# Nanobody mutations at the strand and helix surface of a HicA toxin

The surface covered by this nanobody combines β-strands and an adjoining helix of its target, a bacterial addiction module toxin of the HicA family. All structures and effects described here are computed for the binding interface, not measured.

Target sequence: MKYKEVIKKLKQMGCEEIPRKGGGSHRKWYNPSNKVVVSIPDWGNKDLKLGTLRKIIRQLDLDWEEFKNL

Starting nanobody: QVQLQESGGGLVQAGGSLRLSCAASGQIDDSYTMGWFRQAPGKEREFVALIVLVDGDTYYADSVQGRFTISRDNAETTVYLQMNSLKPEDTAVYYCAAAEFVISTRESKYEYWGQGTQVTVSS

Predicted complex (target, then binder):
């Protein structure tokens, strides 16, 4: 699953991107329901590792099965 | 696995300065947030400062803003806490902590912890 697809699902779950001050390989995302912030690798056309995705979803306090099935 | 080792604690007079170090080893990379927490006797452990390793962004507790500076060594995974204008209320055990991907002031989000280093500020 590529970064673009990950963020599409996160937006559907109510998450928002926090504008970054400068360049970098990571983008910050915010879950407004619990005010948790995560830093997500933006690897472009490379897939994010499943373990990385599962950990990010857990850190956001989101449901993995709901995320996966969107 | 990540291992964290604090150093640099000690006794210092009010108004003085002290620098803490946290050496990180093991499977740690720039996807981590590293931070400092502190616990005074009989109190809950509280957030002090954090640094996001990938971009260098920092966050501070209101009680230390303007007096404490968190930084990192670019060549090594070592994080520093420069503590200036120290007050007796800064007396605590200071803990280094690390968490992957999350940026948070909540101790429950941090996966790895050092043993702590004592800072004592005398009046």

Numbering is sequential along each chain, without an antibody scheme. Mutations are always in the nanobody, and toxin residues are marked "target". The strands present target H26, K28 and V36 through S39, with P41 just beyond, while the helix presents target T52, K55, I56 and Q59. Each trial is compared with the template, the best design up to that point.

## Trial 1: F101→R and K109→Q

In CDR3, F101 rests against target P41, T52, K55 and I56 and forms a backbone hydrogen bond with target S39. K109 bonds to the target Q59 backbone and forms a salt bridge with target D61.

The calculation strongly disfavors the pair. No reliable binding geometry emerges. A positive charge may be unwelcome in the largely nonpolar site beside target K55, though K109→Q could also contribute.

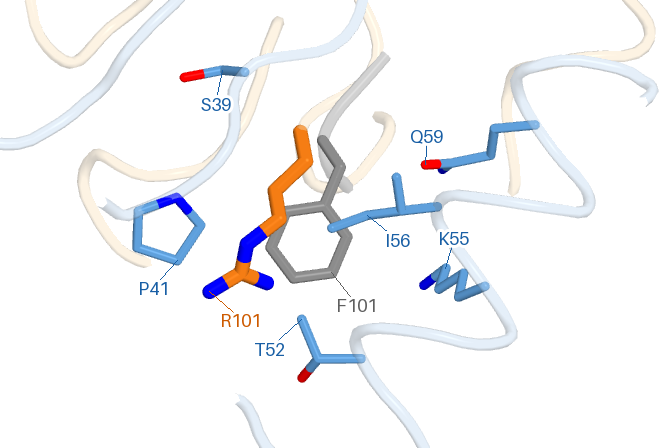
F101→R near target S39, P41, T52, K55, I56 and Q59, with the old side chain gray, the new one orange and target residues blue. In every panel, a dashed line is a polar contact in that particular model; some don't hold up in repeat predictions, and the text doesn't count them.

## Trial 2: S31→D and E100→D

S31 in CDR1 only brushes target H26. E100 in CDR3 lies along target K55, pairs with its charge, and hydrogen-bonds through the backbone to target Q59.

This combination is disfavored. D31 gains a hydrogen bond to target H26 and D100 keeps the glutamate's interactions, so the contacts do not explain the decline.

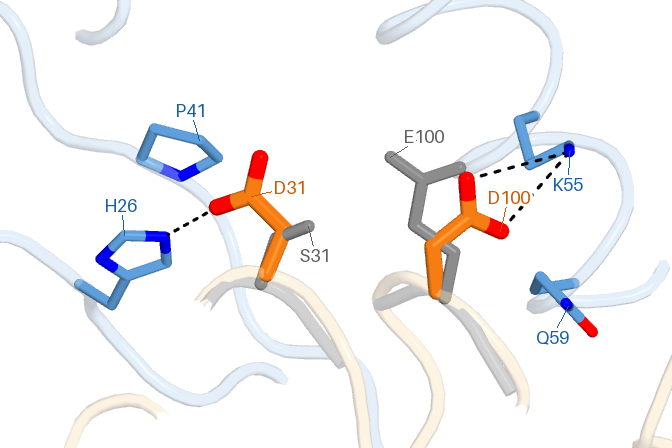
E100→D and S31→D with target H26, P41, K55 and Q59.

## Trial 3: D30→N, D57→Y and F101→L

D30 in CDR1 has no lasting contact, D57 in CDR2 forms a salt bridge with target K28, and F101 sits between strand and helix.

Together, these mutations are strongly disfavored. N30 remains unengaged, Y57 leans on target K28 without pairing its charge, and L101 no longer reaches target P41 or I56. Either loss could be responsible.

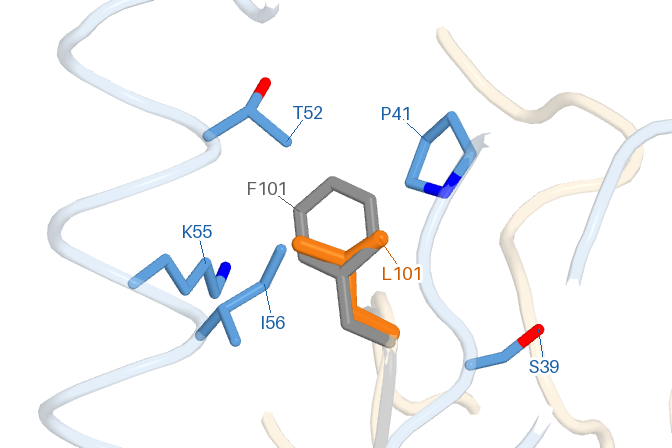
F101→L with target S39, P41, T52, K55 and I56.

## Trial 4: D55→G and E100→D

D55 in CDR2 also forms a salt bridge with target K28, while E100 engages target K55 and Q59.

The result falls far below the template in the calculation. G55 has no stable contact, and D100 keeps its polar bonds but stops packing against target K55. The steeper decline than in trial 2, which shares E100→D, suggests a cost to removing D55.

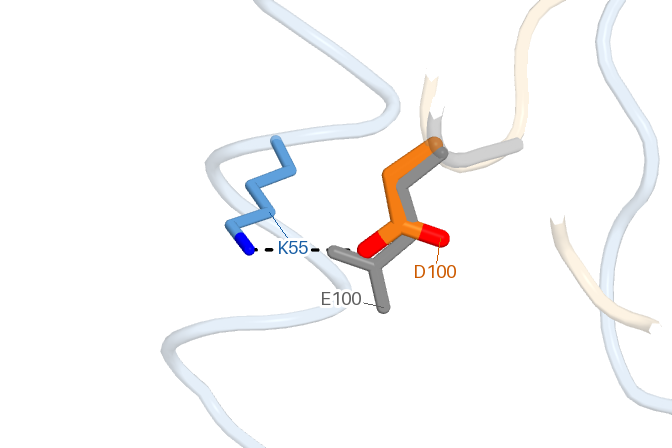
E100→D beside target K55.

## Trial 5: D55→N and F101→W

The original residues provide a salt bridge to target K28 and the aromatic packing around target P41 and I56, respectively.

Here the calculation weighs heavily against the change. W101 preserves the phenylalanine's contacts, whereas neutral N55 only grazes target R20 and K28. The missing charge is a plausible cause, although the larger ring may also fit less well.

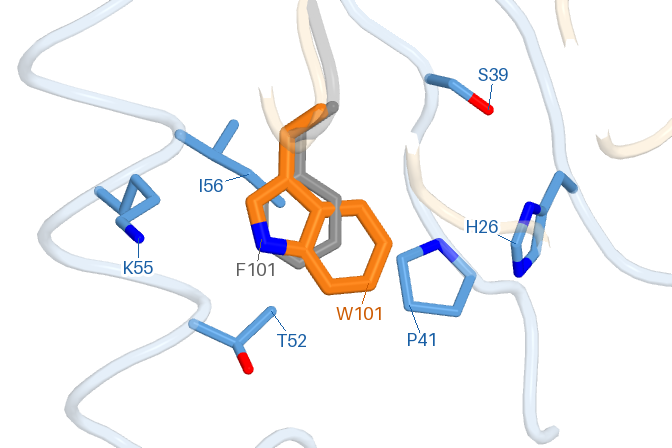
F101→W with target H26, S39, P41, T52, K55 and I56.

## Trial 6: S31→I and V102→T

S31 lightly touches target H26, and V102 in CDR3 rests on target Q59.

The variant is strongly disfavored, and its placement on the toxin is uncertain. Added bulk near the histidine or a hydroxyl replacing a packing methyl group might interfere, but there are no dependable contacts to distinguish them.

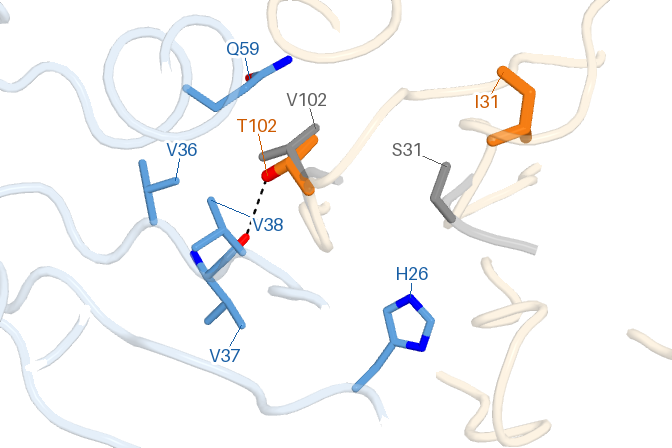
V102→T and S31→I with target H26, V36, V37, V38 and Q59.

## Trial 7: D30→L and V54→F

D30 makes no persistent contact, and V54 in CDR2 packs against target H26.

The calculation favors this pair, which enters the template. F54 extends across target H26, K28 and S39, L30 brushes target H26, and the unchanged S31 now hydrogen-bonds to that histidine. Broader coverage of the strands may help, but neither mutation is tested alone.

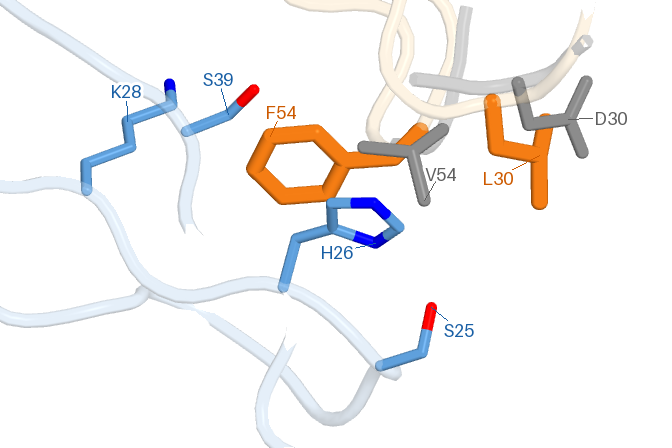
V54→F and D30→L with target S25, H26, K28 and S39.

## Trial 8: S31→D and E100→Q

In the current template, S31 hydrogen-bonds to target H26, and E100 retains its salt bridge with target K55.

These mutations are favored and carried forward. D31 maintains the bond to the histidine. Q100 replaces the salt bridge with a hydrogen bond while keeping its packing and its backbone bond to target Q59. Set against trial 2, which has a different template, this hints that reach matters more than charge at position 100.

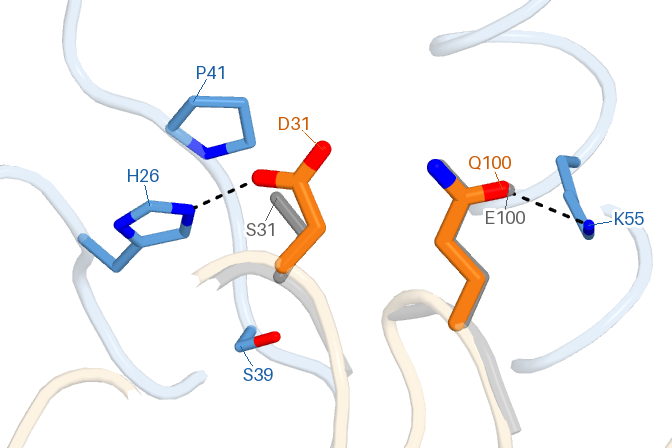
E100→Q and S31→D with target H26, S39, P41 and K55.

## Trial 9: Q100→S and K109→N

Q100 engages target K55 and Q59. K109 now bonds only to the target Q59 backbone.

The calculation disfavors the shorter residues. N109 still hydrogen-bonds to target Q59 and S100 to target K55, but position 100 loses its packing and backbone bond. Looser contact with the helix may account for the decline.

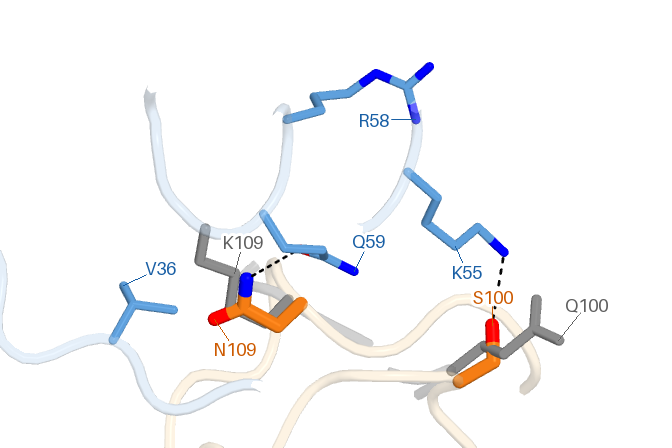
Q100→S and K109→N with target V36, K55, R58 and Q59.

## Trial 10: D31→S and F54→A

D31 hydrogen-bonds to target H26, while F54 spans target H26, K28 and S39.

Relative to the template, this design is strongly disfavored. S31 only skims the histidine, and A54 touches nothing else. Reducing both contacts around target H26 at once may be the problem.

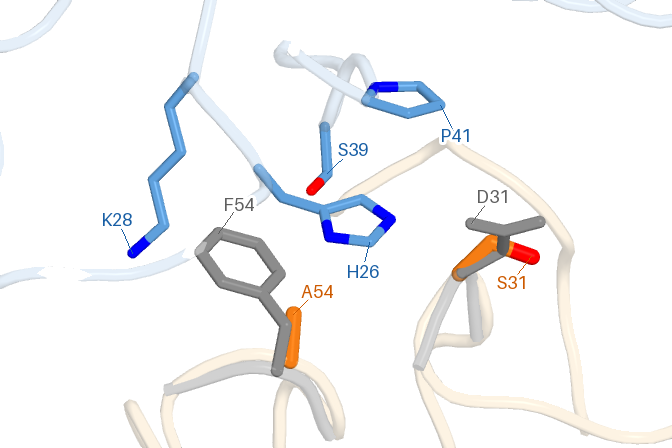
F54→A and D31→S with target H26, K28, S39 and P41.

## Trial 11: V102→L and E111→W

V102 packs against target Q59, and E111 in CDR3 forms a salt bridge with target K55.

The calculation strongly disfavors these replacements. L102 stays on target Q59, and W111 lies against target K55 and Q59. K109 gains contacts with target V36, R58 and Q59, while F54 leaves target K28. The added packing may fail to offset the lost salt bridge, or the bulk may shift the loops.

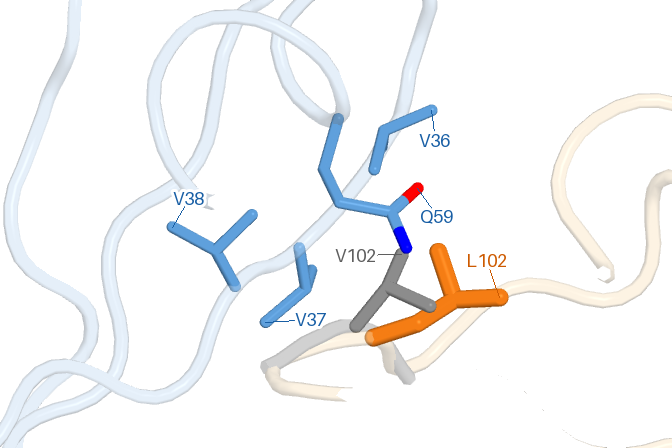
V102→L with target V36, V37, V38 and Q59.

## Trial 12: D31→Y, F54→H and F101→D

D31 and F54 both contact target H26, and F101 lies against target P41 and the helix.

This set is heavily disfavored and yields no trustworthy complex. Burying a carboxylate at position 101 is probably costly, but the other mutations prevent a firm attribution.

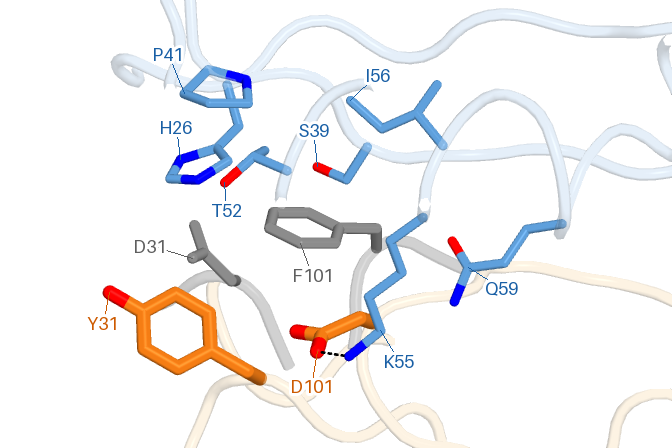
F101→D and D31→Y with target H26, S39, P41, T52, K55, I56 and Q59.

## Trial 13: L30→F, D31→L and F101→L

L30 brushes target S25 and H26, D31 bonds to target H26, and F101 occupies its usual site.

The calculation goes strongly against the combination, leaving the binding mode unresolved. Leucine cannot supply the side-chain hydrogen bond at position 31, and its smaller footprint at 101 in trial 3 suggests another possible cost.

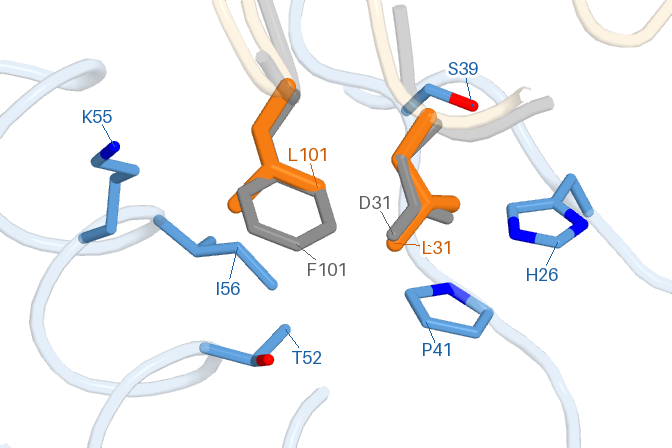
F101→L and D31→L with target H26, S39, P41, T52, K55 and I56.

## Trial 14: F54→S and F101→S

F54 covers target H26, K28 and S39, and F101 covers target P41, T52, K55 and I56.

The double serine variant is disfavored. S54 touches only target H26, and S101 keeps just the backbone bond to target S39. Lost packing is the likely cause, though it does not explain why the decline is milder than with other sets that replace F101.

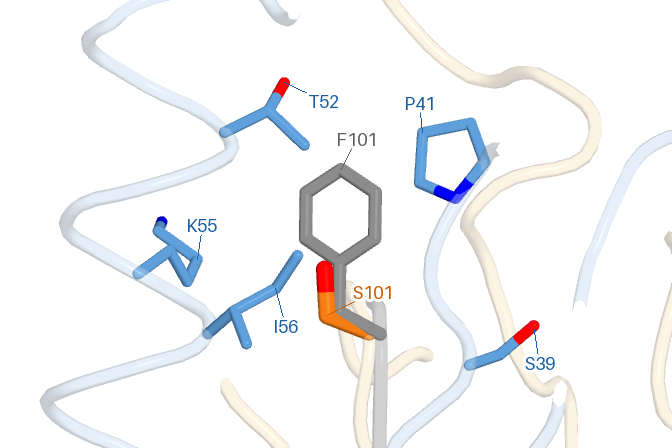
F101→S with target S39, P41, T52, K55 and I56.

## Trial 15: F54→S, K109→Y and E111→D

F54 lies across the strands, K109 bonds to the target Q59 backbone, and E111 pairs with target K55.

The calculation favors this set, and it becomes the template. S54 retains contact with target H26, Y109 grazes target V36 and Q59, and D111 preserves the salt bridge. V102 gains a backbone hydrogen bond to target Q59 and I103 now packs against target S39, although Q100 stops packing on target K55.

A better-seated CDR3 may explain the gain. The ring at position 54 is evidently dispensable in this setting, which points toward F101→S as the liability in trial 14.

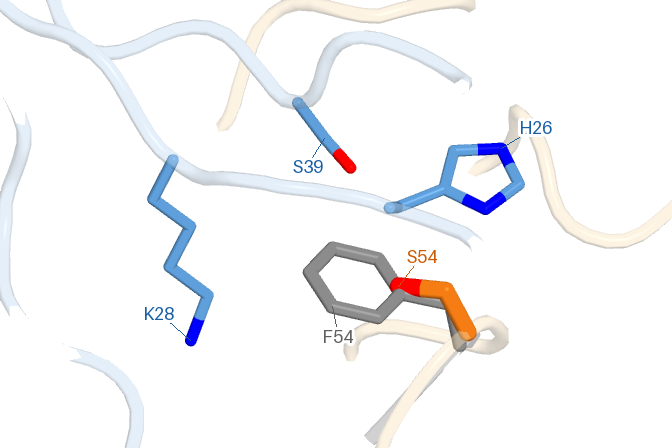
F54→S with target H26, K28 and S39.

## Trial 16: D55→Y and Y109→N

D55 forms its salt bridge with target K28, and Y109 lightly touches target V36 and Q59.

This pair is strongly disfavored by the calculation. Y55 packs against target R20, H26 and K28 and hydrogen-bonds to the backbone of target H26 and R27, while N109 only brushes target Q59. As in trials 4 and 5, losing the negative charge at 55 seems costly, even with new contacts in its place.

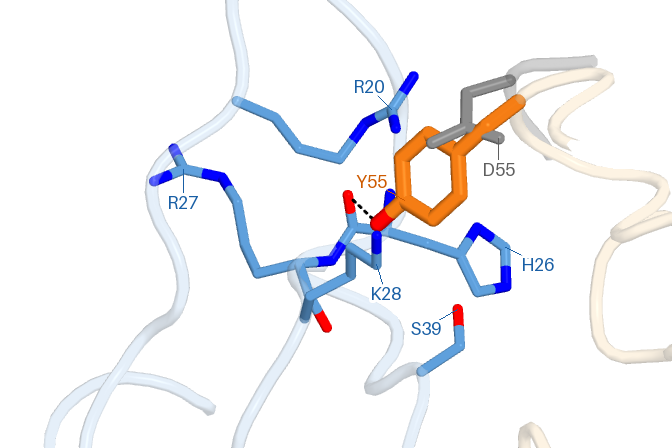
D55→Y with target R20, H26, R27, K28 and S39.

## The resulting design

The best design is that of trial 15, carrying D30→L, S31→D, V54→S, E100→Q, K109→Y and E111→D. The calculation strongly favors it over the start and models its interface with confidence.

Final nanobody: QVQLQESGGGLVQAGGSLRLSCAASGQIDLDYTMGWFRQAPGKEREFVALIVLSDGDTYYADSVQGRFTISRDNAETTVYLQMNSLKPEDTAVYYCAAAQFVISTRESYYDYWGQGTQVTVSS

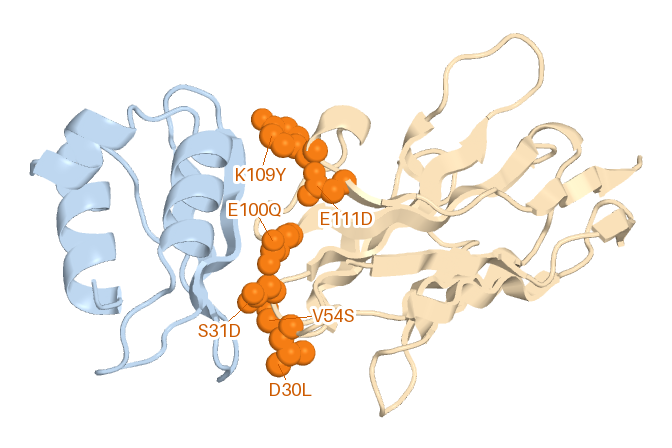
The whole final complex, with the target pale blue, the nanobody pale orange and side chains that differ from the start as orange spheres.

## What the predictions favor on this target

Because every trial combines mutations, preferences at single positions are inferences. The predictions favor a CDR3 that pairs with the target strand through backbone bonds from F101 to target S39 and from I103 to target V37. Phenylalanine at 101 fills the site formed by target P41, T52, K55 and I56, with nonpolar V102 and I103 packing alongside.

Around this core, they favor aspartates at 55 and 57 for target K28, and an acid at 111 with glutamine at 100 for target K55. Target H26 suits a small hydrogen-bonding residue such as aspartate at 31, while position 54 can accommodate phenylalanine or serine depending on the other mutations.

Changes to avoid, by these predictions, are replacing F101, removing the acids at 55, 57 or 111, shortening residue 100, and placing bulky hydrophobic groups at 31. Extra contacts do not reliably improve a design when they come at the expense of a salt bridge.